Interviewer: A cysteine, next to a phenylalanine on a short helix, marks this site on leucine-rich repeat-containing protein 57 from Rotaria. The design is an 82-residue minibinder.

The target is: MVNLKNLSVRNNQIAQLPDCFGQLKKLENIQLAQNQLRSLPSSFASLNSLRQLVLSNNSFTTIPESILKLTNLQLLDLSSNQITQIPDQIQAIQVDELNLNDNRIAKISEHIRLCPRLKTLRIDRNNLALDTIPAGLLTDSNLSLLSYEGNRFDAKAFQGKEGYEQVIANWLI

The starting binder is: SESEEERLERKRRNKMTRRVQAELLEELVKKLIKKEEKAEKGEVEEEEDYVDFSDEIKDESYPLVIEGLKNEPNLDLSDDDD

Computed backbone of the complex, before any changes:
Amino acid sequence: MVNLKNLSVRNNQIAQLPDCFGQLKKLENIQLAQNQLRSLPSSFASLNSLRQLVLSNNSFTTIPESILKLTNLQLLDLSSNQITQIPDQIQAIQVDELNLNDNRIAKISEHIRLCPRLKTLRIDRNNLALDTIPAGLLTDSNLSLLSYEGNRFDAKAFQGKEGYEQVIANWLI
Amino acid sequence: SESEEERLERKRRNKMTRRVQAELLEELVKKLIKKEEKAEKGEVEEEEDYVDFSDEIKDESYPLVIEGLKNEPNLDLSDDDD
């Protein structure tokens, strides 16, 4: 069986993926770290077998809309980009793990609590103030892990945030 | 320190590298699409799906590394970052 499931184009100077990329319907794992991507082609939404997507160390300023439609995506790594916010549309994302470490995020939509499968959210080294983290992320979400080091608040301040004890109980399960 | 002329030359080289890599990536993707189409139609025998494109890209100024095709004959990786 000819069955290309894994593709890596890491550490190049690629600024755009070709539109025909979405025709590789059997891809499960794509590694595109360390390129110059700012967007993905709309055909990316057709990669229905995709489970893992690594886009770390690129030039994204927003979370690409085409990946919000990927129903089987489990892991998305957008660390070390230039993303400034987590938008309302995030509620559509189907991943278990979202890595947004080392971005410029200063705003998180309350809709993050509506993500159906999100268990791990990494937001280390962003620009978040404590009051910009929506209360629903801690009180009403299904998170098993939240990383937040290196923002505009320390661990003591975070421990005083409403919902902290709720999240700790979930993380121990 | 870098002169203005050296800076402009570096920018031109980088732009050329991006264009070459975009073309090579598109050609790679088109070849993979055709290979998958032929396999679905039964026009080729099942073969180990390991293709090394490193020999196709010999200009050291324009590297394009396809790690999944270089490192493992088995391309069915569930967790290849750790």
């Amino acid at each position: 069986m000819v069955n290309l499931k894994n593709l890596s184009v890491r550490n190049n100077q690629i600024a755009q993926l070709p539109d025909c990329f979405g025709q590789l319907k059997k891809l499960e794992n794509i590694q595109l770290a360390q390129n110059q991507l700012r967007s993905l082609p709309s055909s990316f939404a057709s990669l229905n077998s995709l489970r893992q997507l690594v886009l770390s160390n690129n030039s994204f300023t927003t979370i690409p809309e085409s990946i919000l439609k990927l129903t089987n995506l489990q892991l998305l790594d957008l660390s070390s980009n230039q993303i400034t916010q987590i938008p309302d549309q995030i509620q559509a994302i189907q991943v278990d793990e979202l890595n947004l470490n080392d971005n410029r995020i200063a705003k998180i939509s309350e809709h993050i609590r509506l993500c159906p499968r999100l268990k791990t959210l990494r937001i280390d080294r962003n620009n978040l103030a404590l009051d910009t983290i929506p209360a629903g992320l801690l009180t009403d979400s299904n998170l098993s892990l939240l990383s937040y080091e290196g923002n505009r608040f320390d661990a003591k301040a975070f421990q005083g945030k409403e919902g902290y004890e709720q999240v700790i109980a979930n993380w121990l399960i | 320190s870098e002169s203005e002329e050296e800076r402009l030359e570096r920018k031109r080289r980088n732009k050329m590298t991006r264009r070459v890599q975009a073309e090579l990536l598109e050609e790679l993707v088109k070849k993979l699409i055709k290979k998958e189409e032929k396999a679905e139609k039964g026009e080729v025998e099942e073969e180990e799906d390991y293709v090394d494109f490193s020999d196709e890209i010999k200009d050291e100024s324009y590297p394009l590394v396809i790690e999944g095709l270089k490192n493992e004959p088995n391309l069915d990786l569930s967790d290849d970052d750790d």

How do they meet?

Designer: The binder's first helix lies across target Q13, I14, P18, C20, F21 and L24. Every structure here is modelled, and every verdict on binding is a prediction, not a measurement. Each candidate is compared with the parent, the best design so far.

Interviewer: What does D49→E + L75→I do to the binder?

Designer: Both sit in loops: D49 grazes target N3 and L4, while L75 has no lasting contact. Predicted affinity is about the same, so the parent stays. E49 forms backbone hydrogen bonds with target K5 and N6, and I75 remains unengaged.

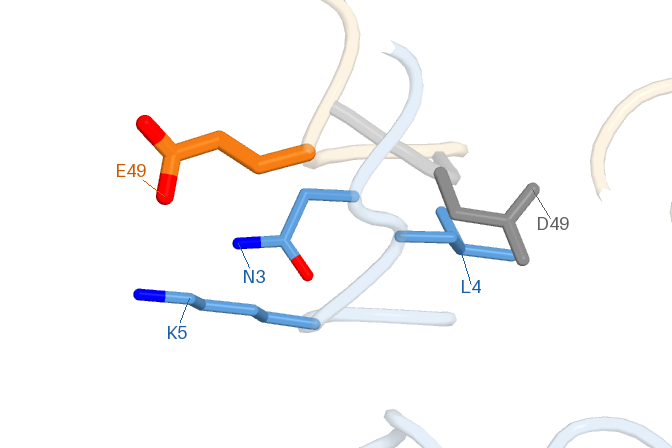
D49→E near target N3, L4 and K5, with the old binder overlaid on the new pose, the old side chain gray, the new orange and the target residues blue. These views use one predicted model apiece and draw its polar contacts as dashes; a bond that most other predictions lack is treated as absent in the text.

Interviewer: And E67→Q?

Designer: E67, in the binder's second helix, has no regular target partner. The substitution is predicted to be harmless, but isn't kept. Q67 finds no partner either, so this charge probably matters little.

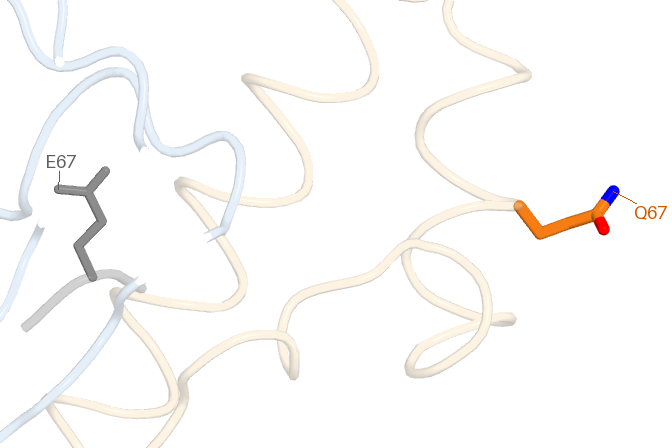
E67→Q, with no target residue near enough to draw.

Interviewer: What about V65→T in the same helix?

Designer: V65 makes no sustained contact with the target. The candidate matches the parent in silico and is set aside. Threonine adds a hydroxyl at similar size, without engaging the target.

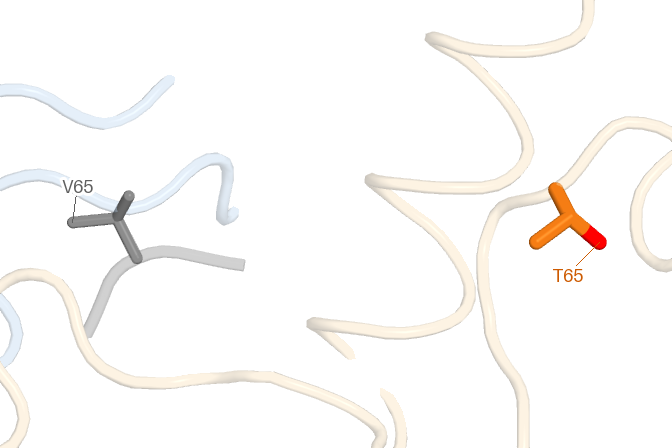
V65→T, with no target residue in drawing range.

Interviewer: How does L25→Y fare?

Designer: L25, on the binder's first helix, rests against target V9, I14 and P18. Predicted affinity is far lower, so leucine stays. No reliable bound arrangement emerges; tyrosine may be too bulky or too polar for that hydrophobic patch.

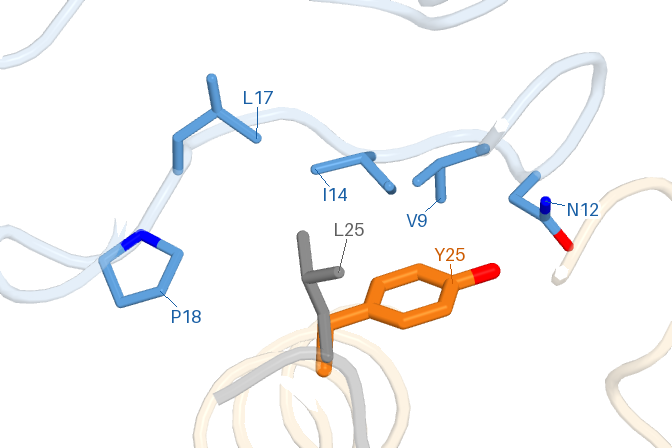
L25→Y with target V9, N12, I14, L17 and P18.

Interviewer: And next door, E26→L?

Designer: E26 leans on target P18. Predicted affinity hardly moves, and the parent stands. L26 touches the same proline, and binder L25 picks up target L17. Glutamate's carbon stem may already supply enough packing.

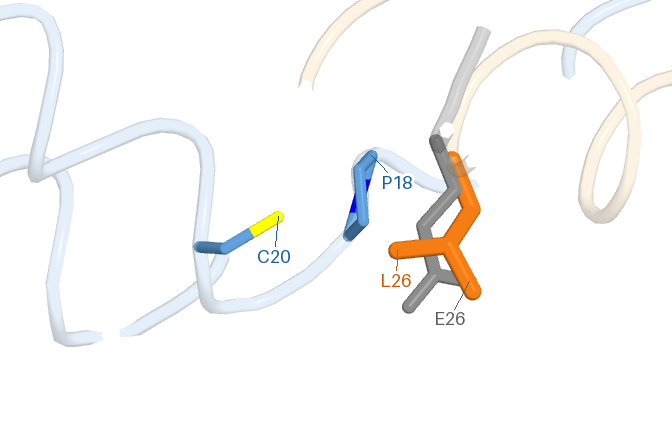
E26→L beside target P18 and C20.

Interviewer: What happens with R18→S + L25→Y?

Designer: R18, also on the first helix, brushes target Q13, A15 and Q36, while L25 covers target V9, I14 and P18. The pair greatly underperforms in silico and is dropped. Again the binder cannot be placed reliably. Tyrosine did that alone, so serine's effect is unknown.

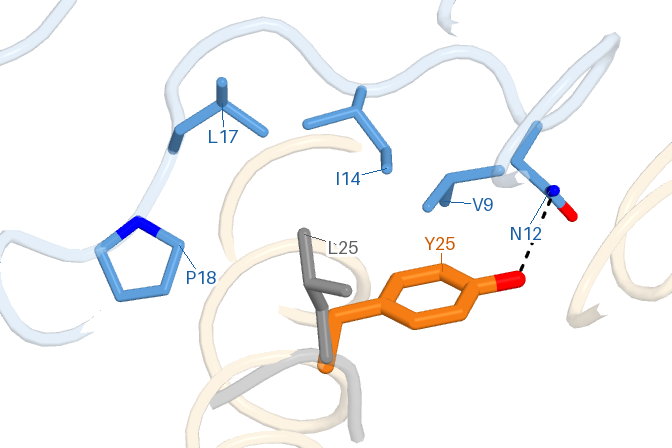
L25→Y from the paired substitutions, with target V9, N12, I14, L17 and P18.

Interviewer: What about I66→E?

Designer: I66, in the second helix, has no persistent target contact. This candidate outperforms in silico and becomes the parent. E66 has none either, but binder Q21 and D55 gain hydrogen bonds to target N12, while binder T17 and Q21 lose contacts with target Q13. The effect may be indirect; the contacts don't establish a cause.

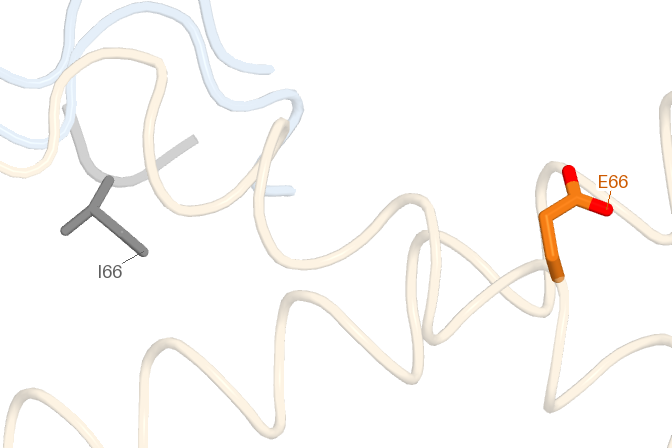
I66→E, with no target residue close enough to show.

Interviewer: And D52→Q + S54→L?

Designer: D52, on the binder's strand, skims target S8. Binder S54, starting the second helix, hydrogen-bonds to that serine and touches target R10. Predicted affinity stays level, and neither is kept. Q52 now bonds to target S8, while L54 lies against target R10 and N11, so gains and losses may cancel.

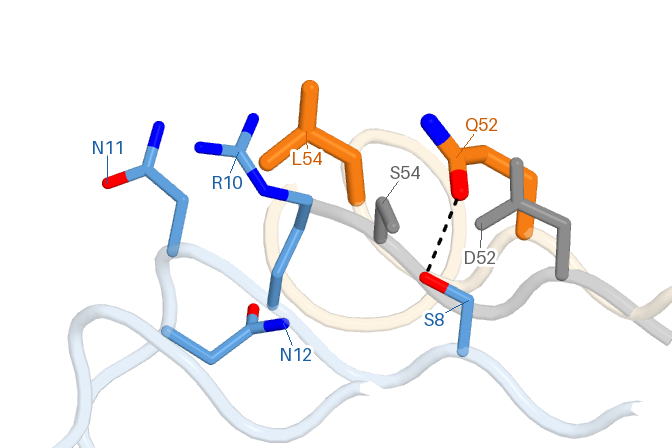
D52→Q + S54→L with target S8, R10, N11 and N12.

Interviewer: What does E48→I do?

Designer: Binder loop residue E48 lightly touches target M1 through L4. The candidate ties in silico, leaving the parent in place. I48 makes backbone hydrogen bonds with target M1 and N3, while binder F53 loses its packing against target V9, a possible trade-off.

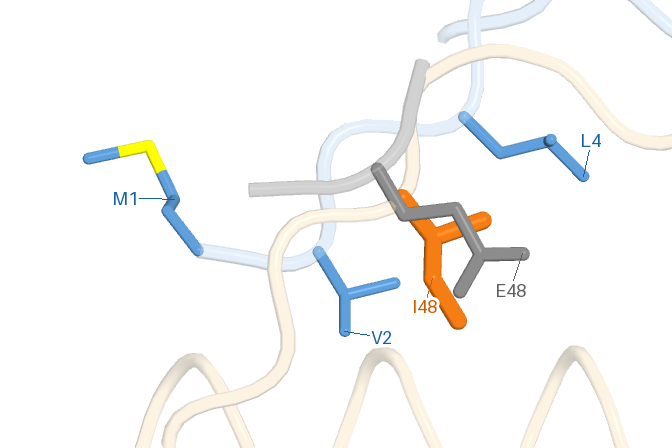
E48→I near target M1, V2 and L4.

Interviewer: How about S54→D + E56→Y?

Designer: S54 contacts target S8 and R10, and E56 bonds through its backbone to target N12. Predicted affinity is higher, and both carry forward. D54 hydrogen-bonds to target N12, Y56 has no stable contact, and binder T17 and R18 settle against target Q13. Aspartate may suit the asparagine's amide, but neither substitution can be credited alone.

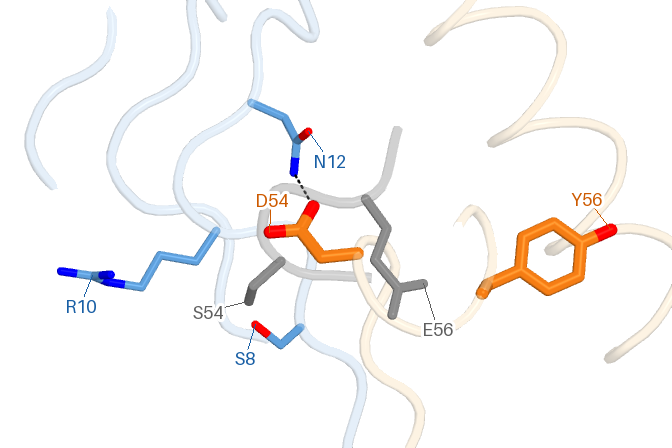
S54→D + E56→Y with target S8, R10 and N12.

Interviewer: And F53→L + L75→I?

Designer: F53, just past the binder's strand, pairs with the backbone of target S8 and touches target V9 and N12. L75 has no regular partner. Together they are predicted to be helpful and join the parent. L53 keeps the pairing and nestles against target L7 and V9, while binder D54 trades a bond to target N12 for one to S8. The smaller leucine may fit better, though it is never tested alone.

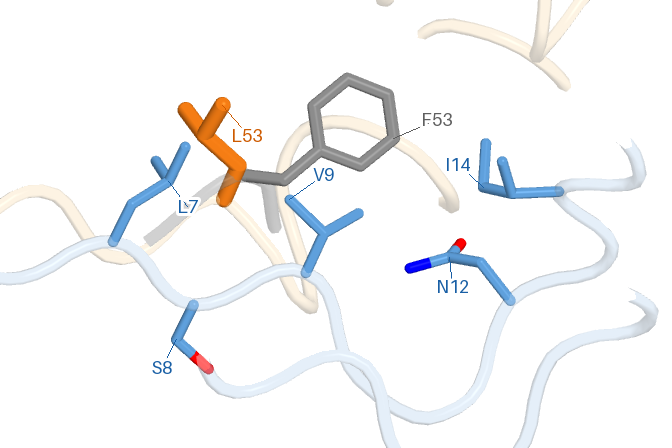
F53→L among target L7, S8, V9, N12 and I14.

Interviewer: What comes of K34→E + D49→E?

Designer: K34, on the first helix, has no lasting contact; D49 by now pairs with the backbone of target K5 and N6. Predicted affinity is essentially unchanged, so neither is adopted. E34 stays unengaged, and E49 pairs with target N3 and K5, apparently an even exchange.

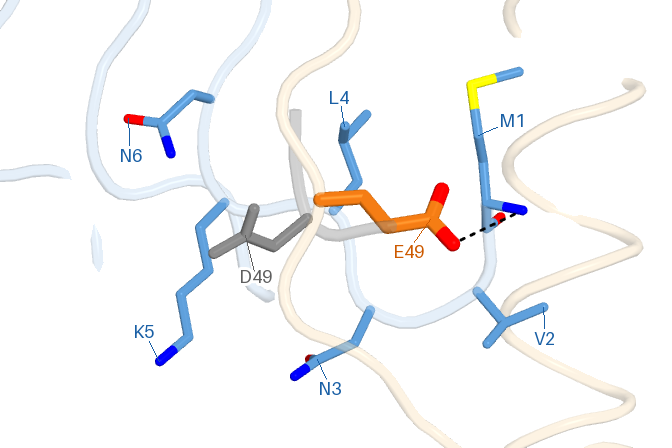
D49→E alongside target M1 through N6.

Interviewer: And D49→E by itself?

Designer: D49 starts from that same pairing with target K5 and N6. The candidate performs like the parent in silico and isn't retained. E49 preserves those bonds, which use its backbone and probably depend little on side-chain length.

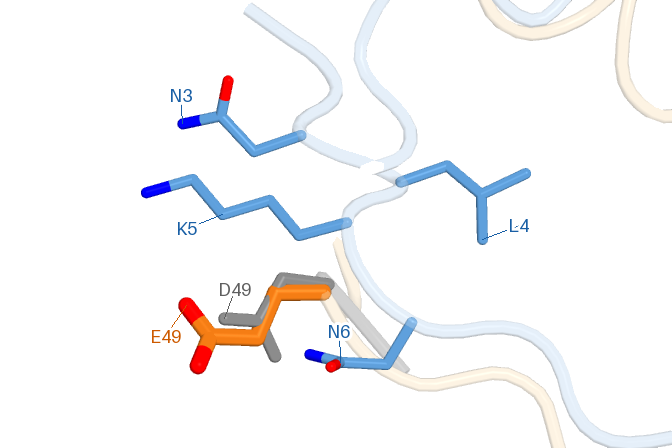
D49→E with target N3, L4, K5 and N6.

Interviewer: What about Q21→R?

Designer: Q21, on the first helix, packs against target N12 and Q13, hydrogen-bonding to the former and to the latter's backbone. The substitution is predicted to be harmful, so glutamine stays. R21 holds target N12 but loses Q13, as does binder T17. Glutamine's shorter, neutral amide probably fits this loop better.

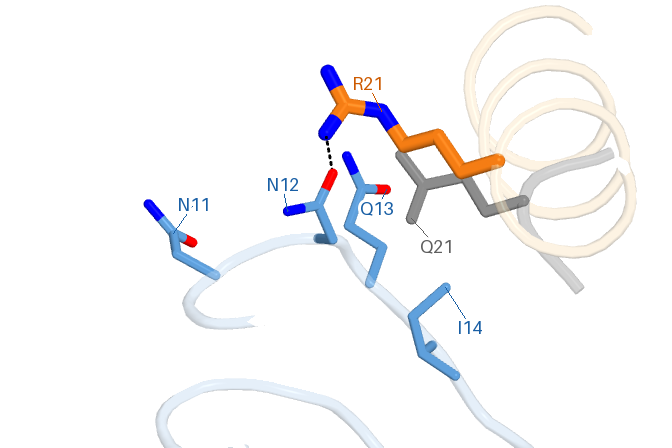
Q21→R beside target N11, N12, Q13 and I14.

Interviewer: How does E48→I + D49→E fare?

Designer: E48 touches target M1, and D49 pairs with target K5 and N6. Predicted affinity is similar, and the parent remains. I48 adds backbone bonds to target N3 and L4, and E49 keeps its pairing. Binder E46 loses target V2, perhaps offsetting the additions.

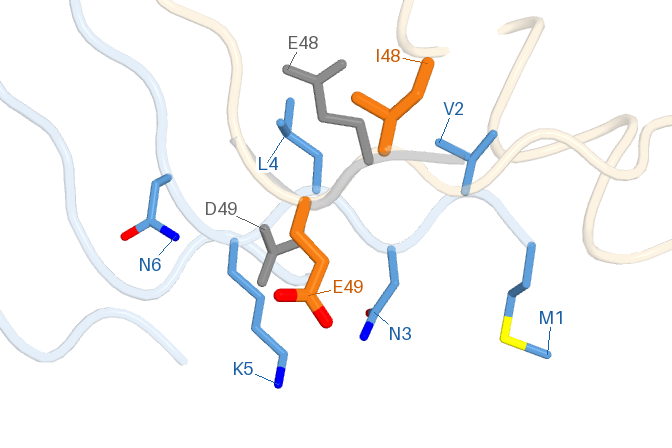
E48→I + D49→E along target M1 through N6.

Interviewer: And E46→Y?

Designer: E46, in the same binder loop, rests on target V2 and N3. The change is predicted to be harmless, but doesn't carry forward. Y46 still touches target V2 and bonds to the backbone of target M1 and V2. Extra bonds to a possibly mobile chain end may be worth little.

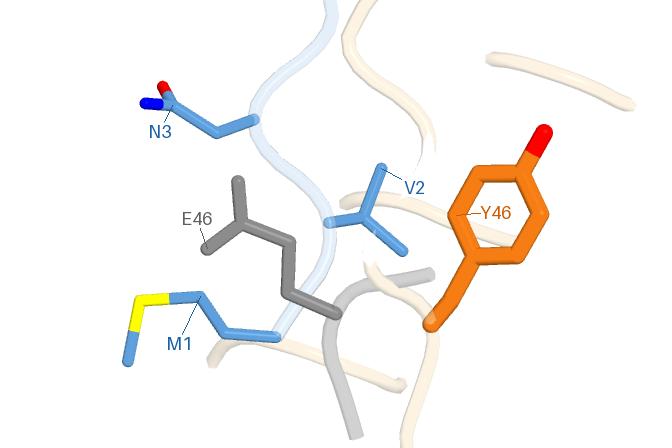
E46→Y with target M1, V2 and N3.

Interviewer: What does V51→D do?

Designer: V51, on the binder's strand, packs against target L4 and L7 and pairs with the backbone of target N6 and S8. The candidate underperforms by a wide margin in silico and is discarded. The binder shifts, D51 holds no consistent contact, and binder D49 loses its pairing with target K5. Placing a charge against two leucines probably disrupts the strand's fit.

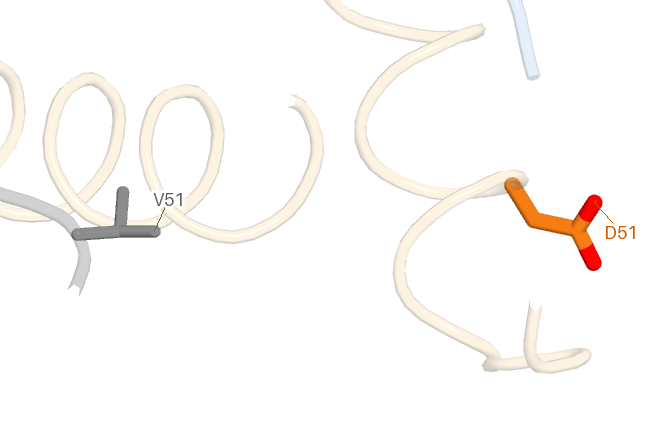
V51→D, with the old binder overlaid on the new pose and no target residue near enough to draw.

Interviewer: What about V29→L + E48→I?

Designer: V29, on the first helix, contacts target P18, C20, F21 and L24; E48 touches target M1. Predicted affinity barely changes, so the parent stays. L29 keeps those partners except target L24, and I48 bonds to the backbone of target M1 and N3. The patch seems to tolerate a slightly larger aliphatic side chain.

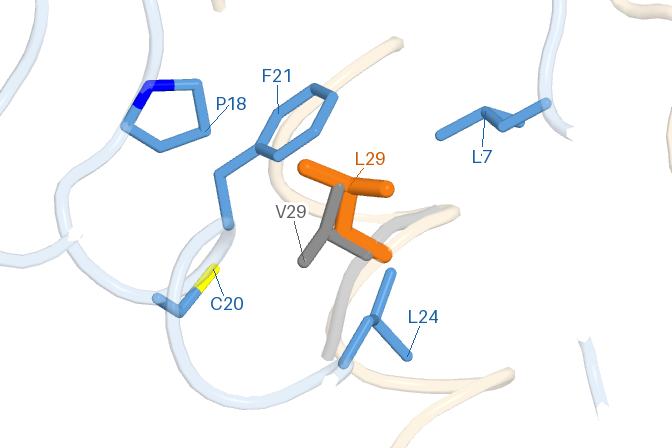
V29→L among target L7, P18, C20, F21 and L24.

Interviewer: Which design comes out best overall?

Designer: The one carrying F53→L + S54→D + E56→Y + I66→E + L75→I. Its predicted affinity is far higher than the starting binder's, and its interface is modelled with confidence.

Its sequence is: SESEEERLERKRRNKMTRRVQAELLEELVKKLIKKEEKAEKGEVEEEEDYVDLDDYIKDESYPLVEEGLKNEPNIDLSDDDD

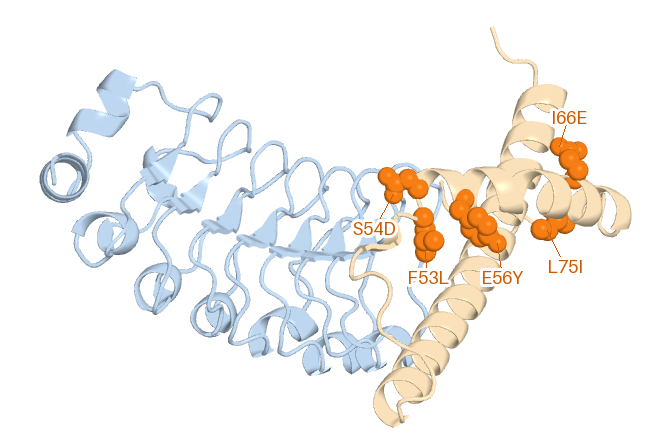
The whole final complex, with the target pale blue, the binder pale orange and side chains that differ from the start as orange spheres.

Interviewer: So what does this target want from a binder?

Designer: The predictions favor a helix and a short strand working together. On the helix, they favor aliphatic side chains: binder L25 against target I14 and P18, and binder V29 and I33 around target C20 and L24. Glutamine at binder position 21 supplies hydrogen bonds to target N12 and Q13.

Binder positions 49, 51 and 53 pair with the target backbone at K5, N6 and S8, with valine at 51 and leucine at 53 covering target L4, L7 and V9. Aspartate at binder 54 meets target S8, R10 and N12. The support for binder L53 and D54 comes only from paired substitutions, and the predicted benefit of binder E66 remains unexplained.

The predictions argue most strongly against tyrosine at binder 25 and aspartate at 51, and also against arginine at 21. Extra backbone bonds from the binder's loop to the target's first few residues bring no clear predicted gain.